Side-chain edits in a minibinder against the RsbU N-terminal domain

The target is the phosphoserine phosphatase RsbU N-terminal domain-containing protein from Actinomycetes.

Target sequence: MSELDDLARSYRVGFLRYLARHEESALASGYELGRSAVVEGLSLLELARVHHEVLLEALQRTPAEDLAAVATGASEFLLEVLATYDMAQRGFRPG

Starting binder sequence: MSEEEIVEELEELPSQIEEVFEILEKAKEETGDEELAKVIIQNARVAIRLLRKLAEEYDELSNEEIRAIIAKFQKLNEKKIKENEKEN

All structures and binding outcomes here are computed predictions, with no affinity measurements behind them.

1. Leu13Met and Val20Tyr alter the binder's first helix, where Leu13 meets target Ala48, Arg49 and His52, and Val20 meets target Leu55, Leu56 and Leu59. The design ranks worse, so the starting sequence remains the working design. Met13 makes only faint contact, Tyr20 trades target Leu56 for His52, and binder Gln16 loses its hydrogen bonds to target Arg49. The larger side chains may disturb a close fit.

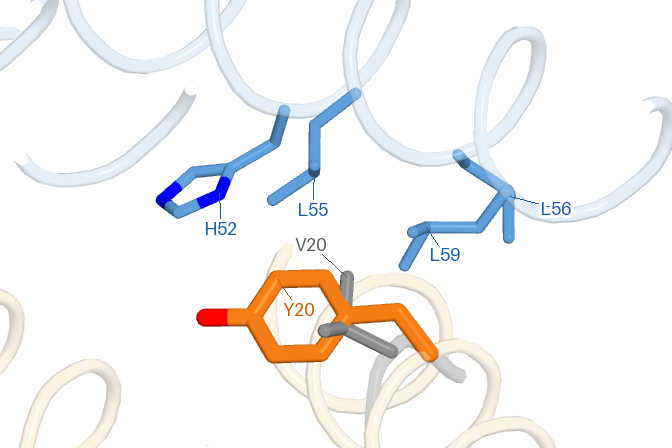
Val20Tyr beside target His52, Leu55, Leu56 and Leu59, with the old side chain gray, the new one orange and target residues blue. In every panel, a dashed line is a polar contact in that particular model; the description keeps to bonds found in a majority of the models.

2. Leu10Val shortens a first-helix residue resting on target Leu45, and Glu56Ser changes a second-helix residue without steady target contact. Predicted binding is greatly reduced, and both edits are dropped. No reliable complex emerges. Valine's shorter reach and weaker helix preference could be responsible, although the serine may contribute.

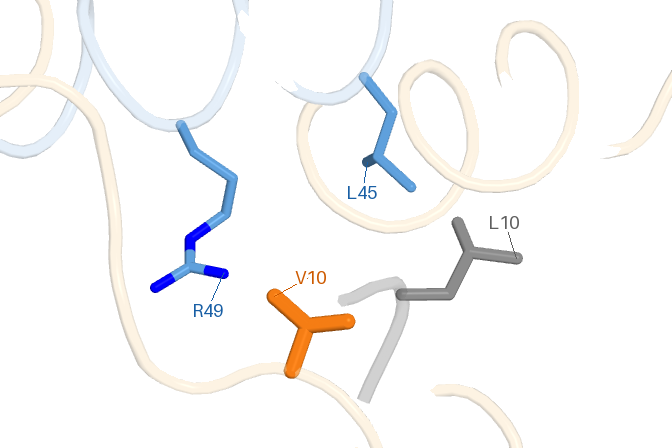
Leu10Val, overlaid on the earlier pose, with target Leu45 and Arg49.

3. Leu13Ala trims the side chain against target Ala48, Arg49 and His52, while Lys53Leu replaces a second-helix lysine that touches target Leu44 and forms a salt bridge with target Asp86. This design ranks far worse and is discarded. Its placement is uncertain, and either lost nonpolar bulk or the missing charge pair could explain the result.

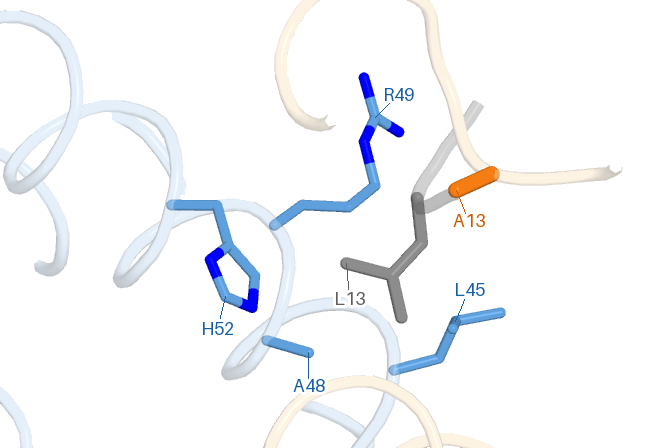
Leu13Ala with target Leu45, Ala48, Arg49 and His52.

4. Leu36Met and Leu50Met change second-helix leucines, the former touching target Leu67 and Ala68, the latter target Leu44 and Ala48. Predicted binding is essentially unchanged, and the working design stands. Met36 keeps only target Ala68, while Met50 lies against target Ala48, His52 and Leu82. Flexible, nonpolar methionine appears to redistribute the packing without net benefit.

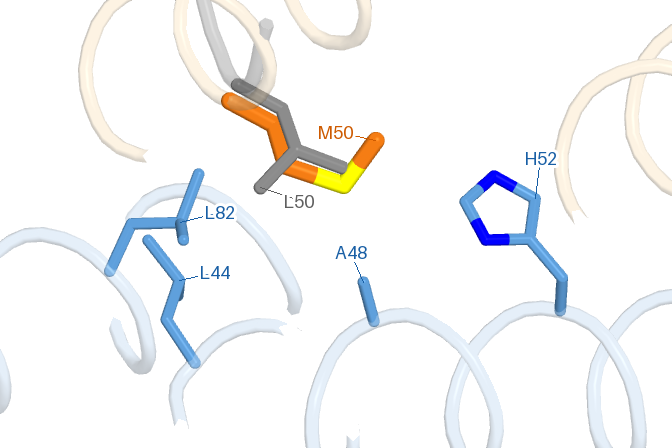
Leu50Met with target Leu44, Ala48, His52 and Leu82.

5. Ile23Glu puts a charge where the first helix meets target Leu59 and Leu67, and Glu35Leu removes one from a second-helix position that grazes target Ala68. The pair ranks much worse and is not kept. The binder has no dependable modelled position. Burying a carboxylate between leucines is a plausible cost, but the edits are not separated.

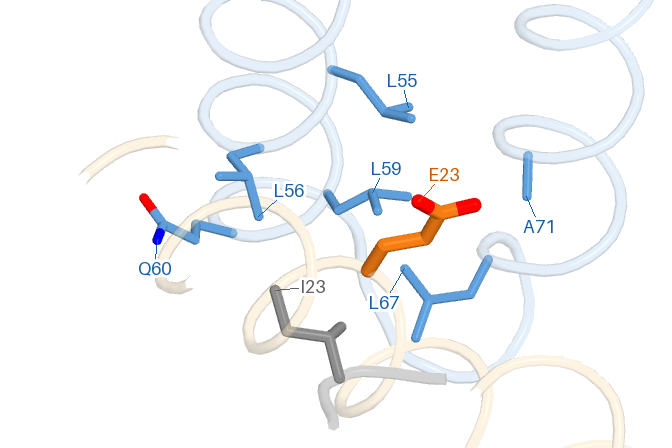
Ile23Glu, overlaid on the earlier pose, with target Leu55, Leu56, Leu59, Gln60, Leu67 and Ala71.

6. Asn43Tyr enlarges a second-helix residue that only brushes target Ser75. It accompanies Lys53Leu, at the lysine contacting target Leu44 and Asp86. Predicted binding is improved, and this becomes the working design. Tyr43 lies against target His52 and hydrogen-bonds to it, Leu53 contacts target Leu44, Leu82 and Asp86, and binder Glu19 gains a hydrogen bond to target Gln60. Added packing apparently outweighs the lost salt bridge and the proximity of binder Glu56 to the similarly charged target Asp86. Neither edit alone can be credited, but Leu53's acceptance here points to Leu13Ala as the likelier problem in design 3.

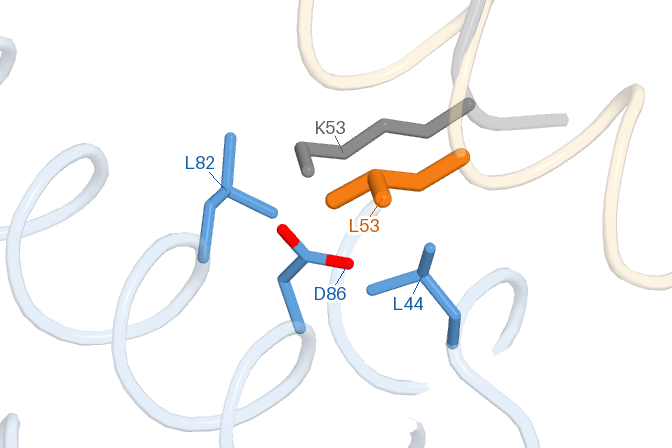
Lys53Leu with target Leu44, Leu82 and Asp86.

7. Gln16Tyr and Leu24Phe add rings to the first helix. Gln16 hydrogen-bonds to target Arg49 and touches His52 and Leu56, while Leu24 touches target Ala71. The design ranks worse and is set aside. Tyr16 hydrogen-bonds to target Glu53 and Phe24 reaches target Leu59, but binder Glu12 and Leu13 lose packing with target Arg49, and the Glu19 hydrogen bond disappears. The rings may shift the helix enough to offset their new contacts.

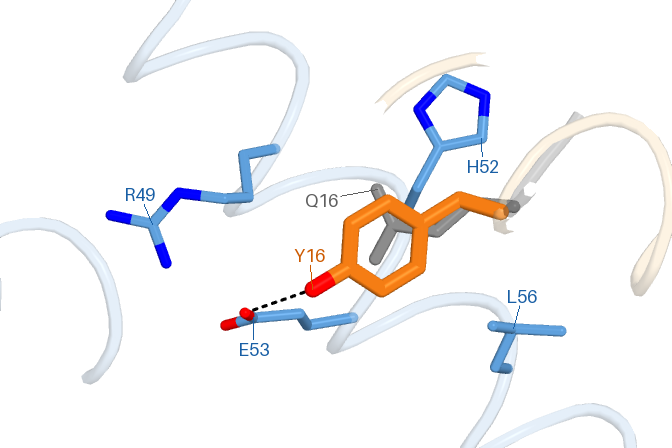
Gln16Tyr with target Arg49, His52, Glu53 and Leu56.

8. Leu36Arg introduces a charge against target Leu67 and Ala68, and Leu50Ala shrinks the residue touching target Leu44, Ala48 and Leu82. Predicted binding is sharply reduced, so both leucines stay. No trustworthy arrangement is found. Since methionines are tolerated here, one or both sites probably need a sizeable nonpolar side chain.

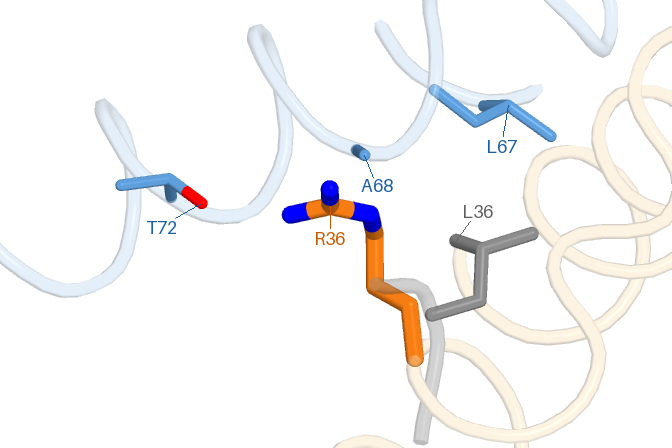
Leu36Arg, overlaid on the earlier pose, with target Leu67, Ala68 and Thr72.

9. Gln16Lys replaces the glutamine hydrogen-bonded to target Arg49, and Gln42Tyr replaces a second-helix glutamine against target Ser75. The design ranks about level with the working design and is not adopted. Lys16 retains target His52 and Leu56 without the hydrogen bond, while Tyr42 covers target Thr72, Ser75 and Glu76. The losses around target Arg49 and Gln60 seen in design 7 recur, so they need not lower the ranking. Gains at Tyr42 may balance them.

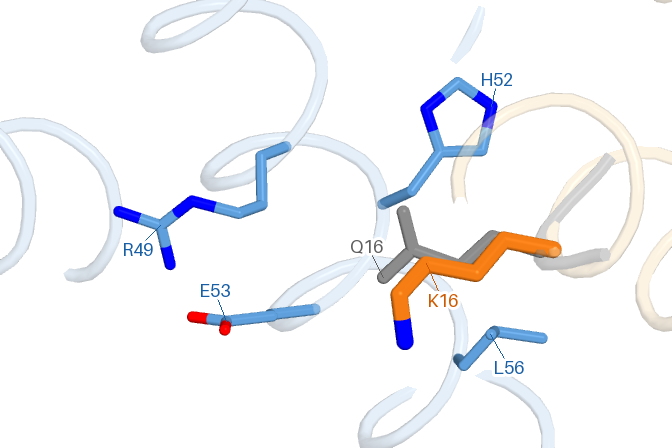
Gln16Lys with target Arg49, His52, Glu53 and Leu56.

10. Gln42Leu changes the same neighbor of target Ser75. Arg49Tyr, also in the binder's second helix, replaces an arginine that touches target Leu79 and Ala83 and pairs with Asp86. The result ranks better and becomes the working design. Leu42 adds target Thr72, and Tyr49 spans target Leu79, Leu82, Ala83 and Asp86, hydrogen-bonding to the last. Tyrosine plausibly suits this patch by covering nonpolar surface while still offering the carboxylate a partner, though Leu42 may share the credit.

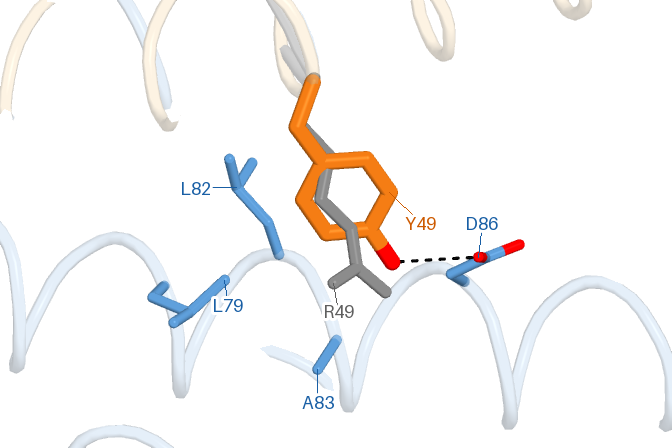
Arg49Tyr with target Leu79, Leu82, Ala83 and Asp86.

11. Ala27Val enlarges a first-helix residue in slight contact with target Leu67, and Ala44Gly alters a second-helix residue lacking steady target contact. Predicted binding is reduced, and neither edit is retained. Val27 meets target Ala64 and Leu67, but binder Glu19 loses its bond to target Gln60. Both replacements favor helices less than alanine does, which may outweigh the added packing.

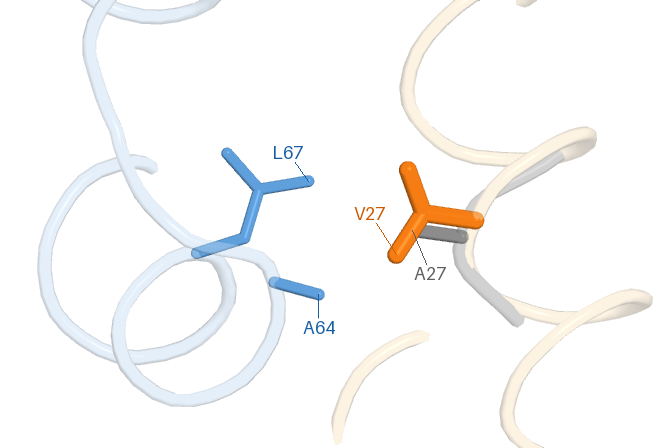
Ala27Val with target Ala64 and Leu67.

12. Glu19Thr shortens the first-helix residue that touches target Leu56 and hydrogen-bonds to Gln60, and Ala27Val again changes the neighbor of target Leu67. This combination ranks far worse and is dropped. Thr19 keeps only target Leu56, and Val27 packs as in design 11. Binder Glu12 loses its salt bridge to target Arg49, while binder Leu24 and Leu53 lose target Ala71 and Leu44, respectively. Such scattered losses suggest that the beta-branched replacements disturb how the binder sits.

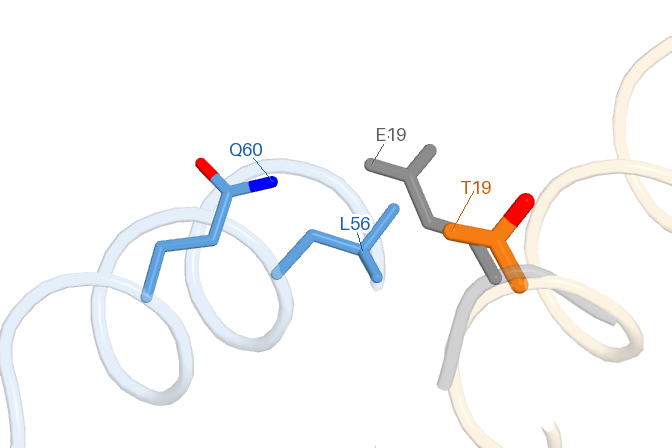
Glu19Thr with target Leu56 and Gln60.

13. Met1Pro changes the binder's terminal residue, which skims target Leu45. Glu9Asn replaces a first-helix glutamate touching target Leu45 and forming a salt bridge with Arg49. Predicted binding is about the same, leaving the working design in place. Pro1 makes no steady contact, while Asn9 keeps target Leu45 and hydrogen-bonds to Arg49. A neutral partner may suffice while binder Glu12 still supplies a charge.

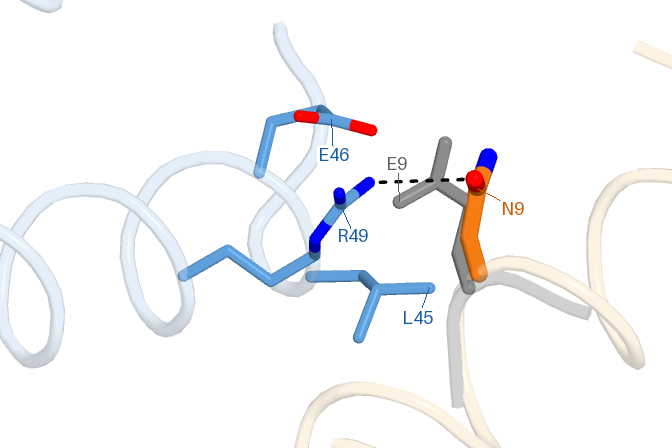
Glu9Asn with target Leu45, Glu46 and Arg49.

14. Glu12Ile removes the first helix's other salt bridge to target Arg49, and Ala37Met enlarges a second-helix residue with no regular target contact. The design ranks worse and is not carried forward. Ile12 hardly reaches the arginine, and Met37 finds no target partner. Losing the charge pair with no polar substitute is the likelier cause.

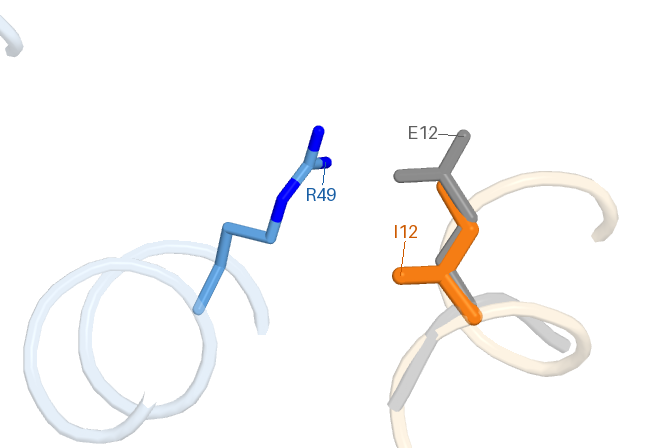
Glu12Ile with target Arg49.

15. Tyr43Lys and Glu57Lys replace second-helix residues that hydrogen-bond to target His52 and Tyr85, respectively. Predicted binding is heavily reduced, and both edits are rejected. The complex cannot be modelled reliably. Lysine cannot accept a hydrogen bond as glutamate does, and its charge may fit poorly in the tyrosine's site, so either edit could be responsible.

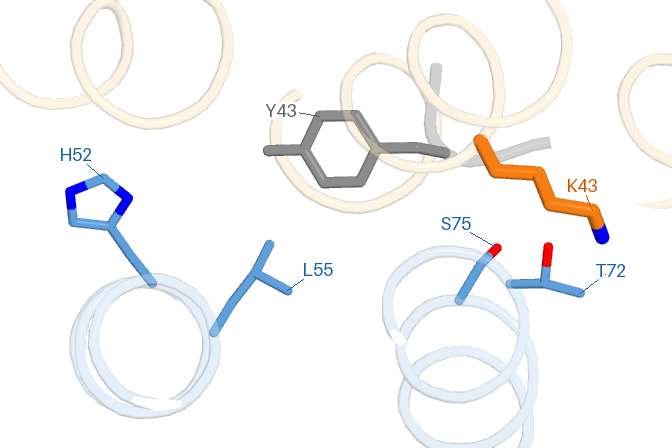
Tyr43Lys with target His52, Leu55, Thr72 and Ser75.

16. Leu10Ser places a small polar residue against target Leu45, and Glu35Ala trims the residue grazing target Ala68. The design ranks much worse, so the working design is retained. No well-defined binding position results. Together with design 2, this suggests that Leu10's nonpolar reach matters, although Glu35 is also changed in the unfavorable design 5.

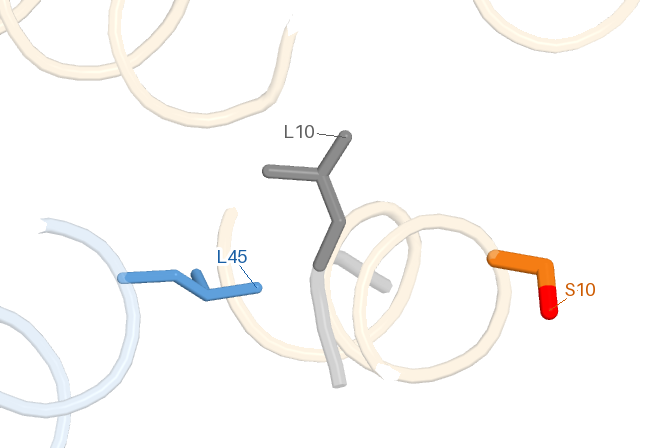
Leu10Ser, overlaid on the earlier pose, with target Leu45.

17. Ala47Ser and Lys72Ala alter the second and third helices at positions without persistent target contact. Predicted binding is effectively unchanged, and the edits are not kept. Neither new residue engages the target, which probably explains the neutral result, although binder Ile23 picks up target Leu67.

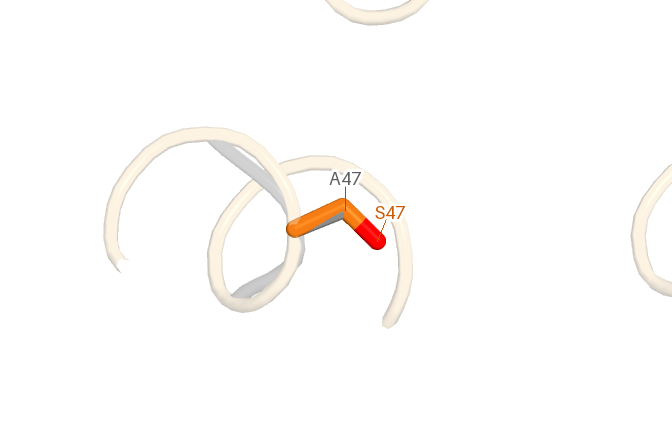
Ala47Ser, with no target residue close enough to be drawn.

The best overall is design 10, which carries Gln42Leu, Asn43Tyr, Arg49Tyr and Lys53Leu. It ranks better than the starting binder, and its interface is predicted with confidence.

Final binder sequence: MSEEEIVEELEELPSQIEEVFEILEKAKEETGDEELAKVIILYARVAIYLLRLLAEEYDELSNEEIRAIIAKFQKLNEKKIKENEKEN

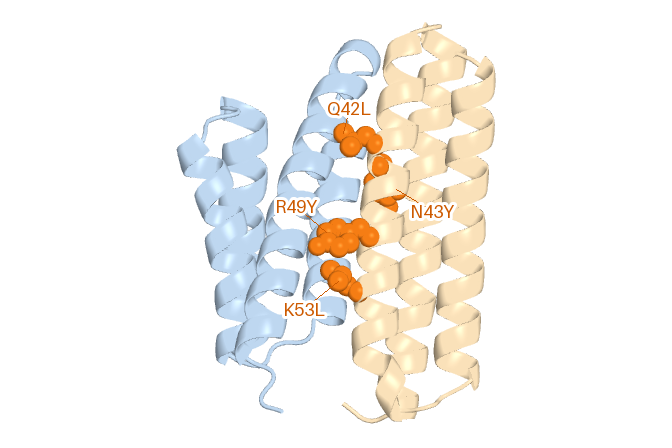
The final complex, with the target pale blue, the binder pale orange and side chains that differ from the start as orange spheres.

The predictions favor two binder helices covering the target's leucine-rich helical face, with polar partners at selected sites. Because the edits come in pairs, individual preferences remain inferences. On the first helix, they favor Leu10 against target Leu45, Leu13 against target Ala48 and His52, and Val20 and Ile23 along the patch formed by target Leu55, Leu56 and Leu59. Target Arg49 appears to want polar partners, with glutamate at binder position 12 and glutamate or asparagine at position 9. Binder Glu19 supplies a partner for target Gln60.

On the second helix, positions 36 and 50 favor leucine and tolerate methionine. The predicted gains come from Tyr43, bonded to target His52, together with Leu53 against target Leu44 and Leu82, and from Leu42, beside target Thr72 and Ser75, together with Tyr49, bonded to target Asp86. Near that aspartate, nonpolar coverage with a hydrogen bond appears preferable to the earlier salt bridges.

The predictions argue against shrinking the interface leucines, putting charges into nonpolar contacts, or replacing Tyr43 and Glu57 with lysines. They also disfavor crowding the first helix with aromatic rings and introducing residues that weaken the helices, even where these add contacts.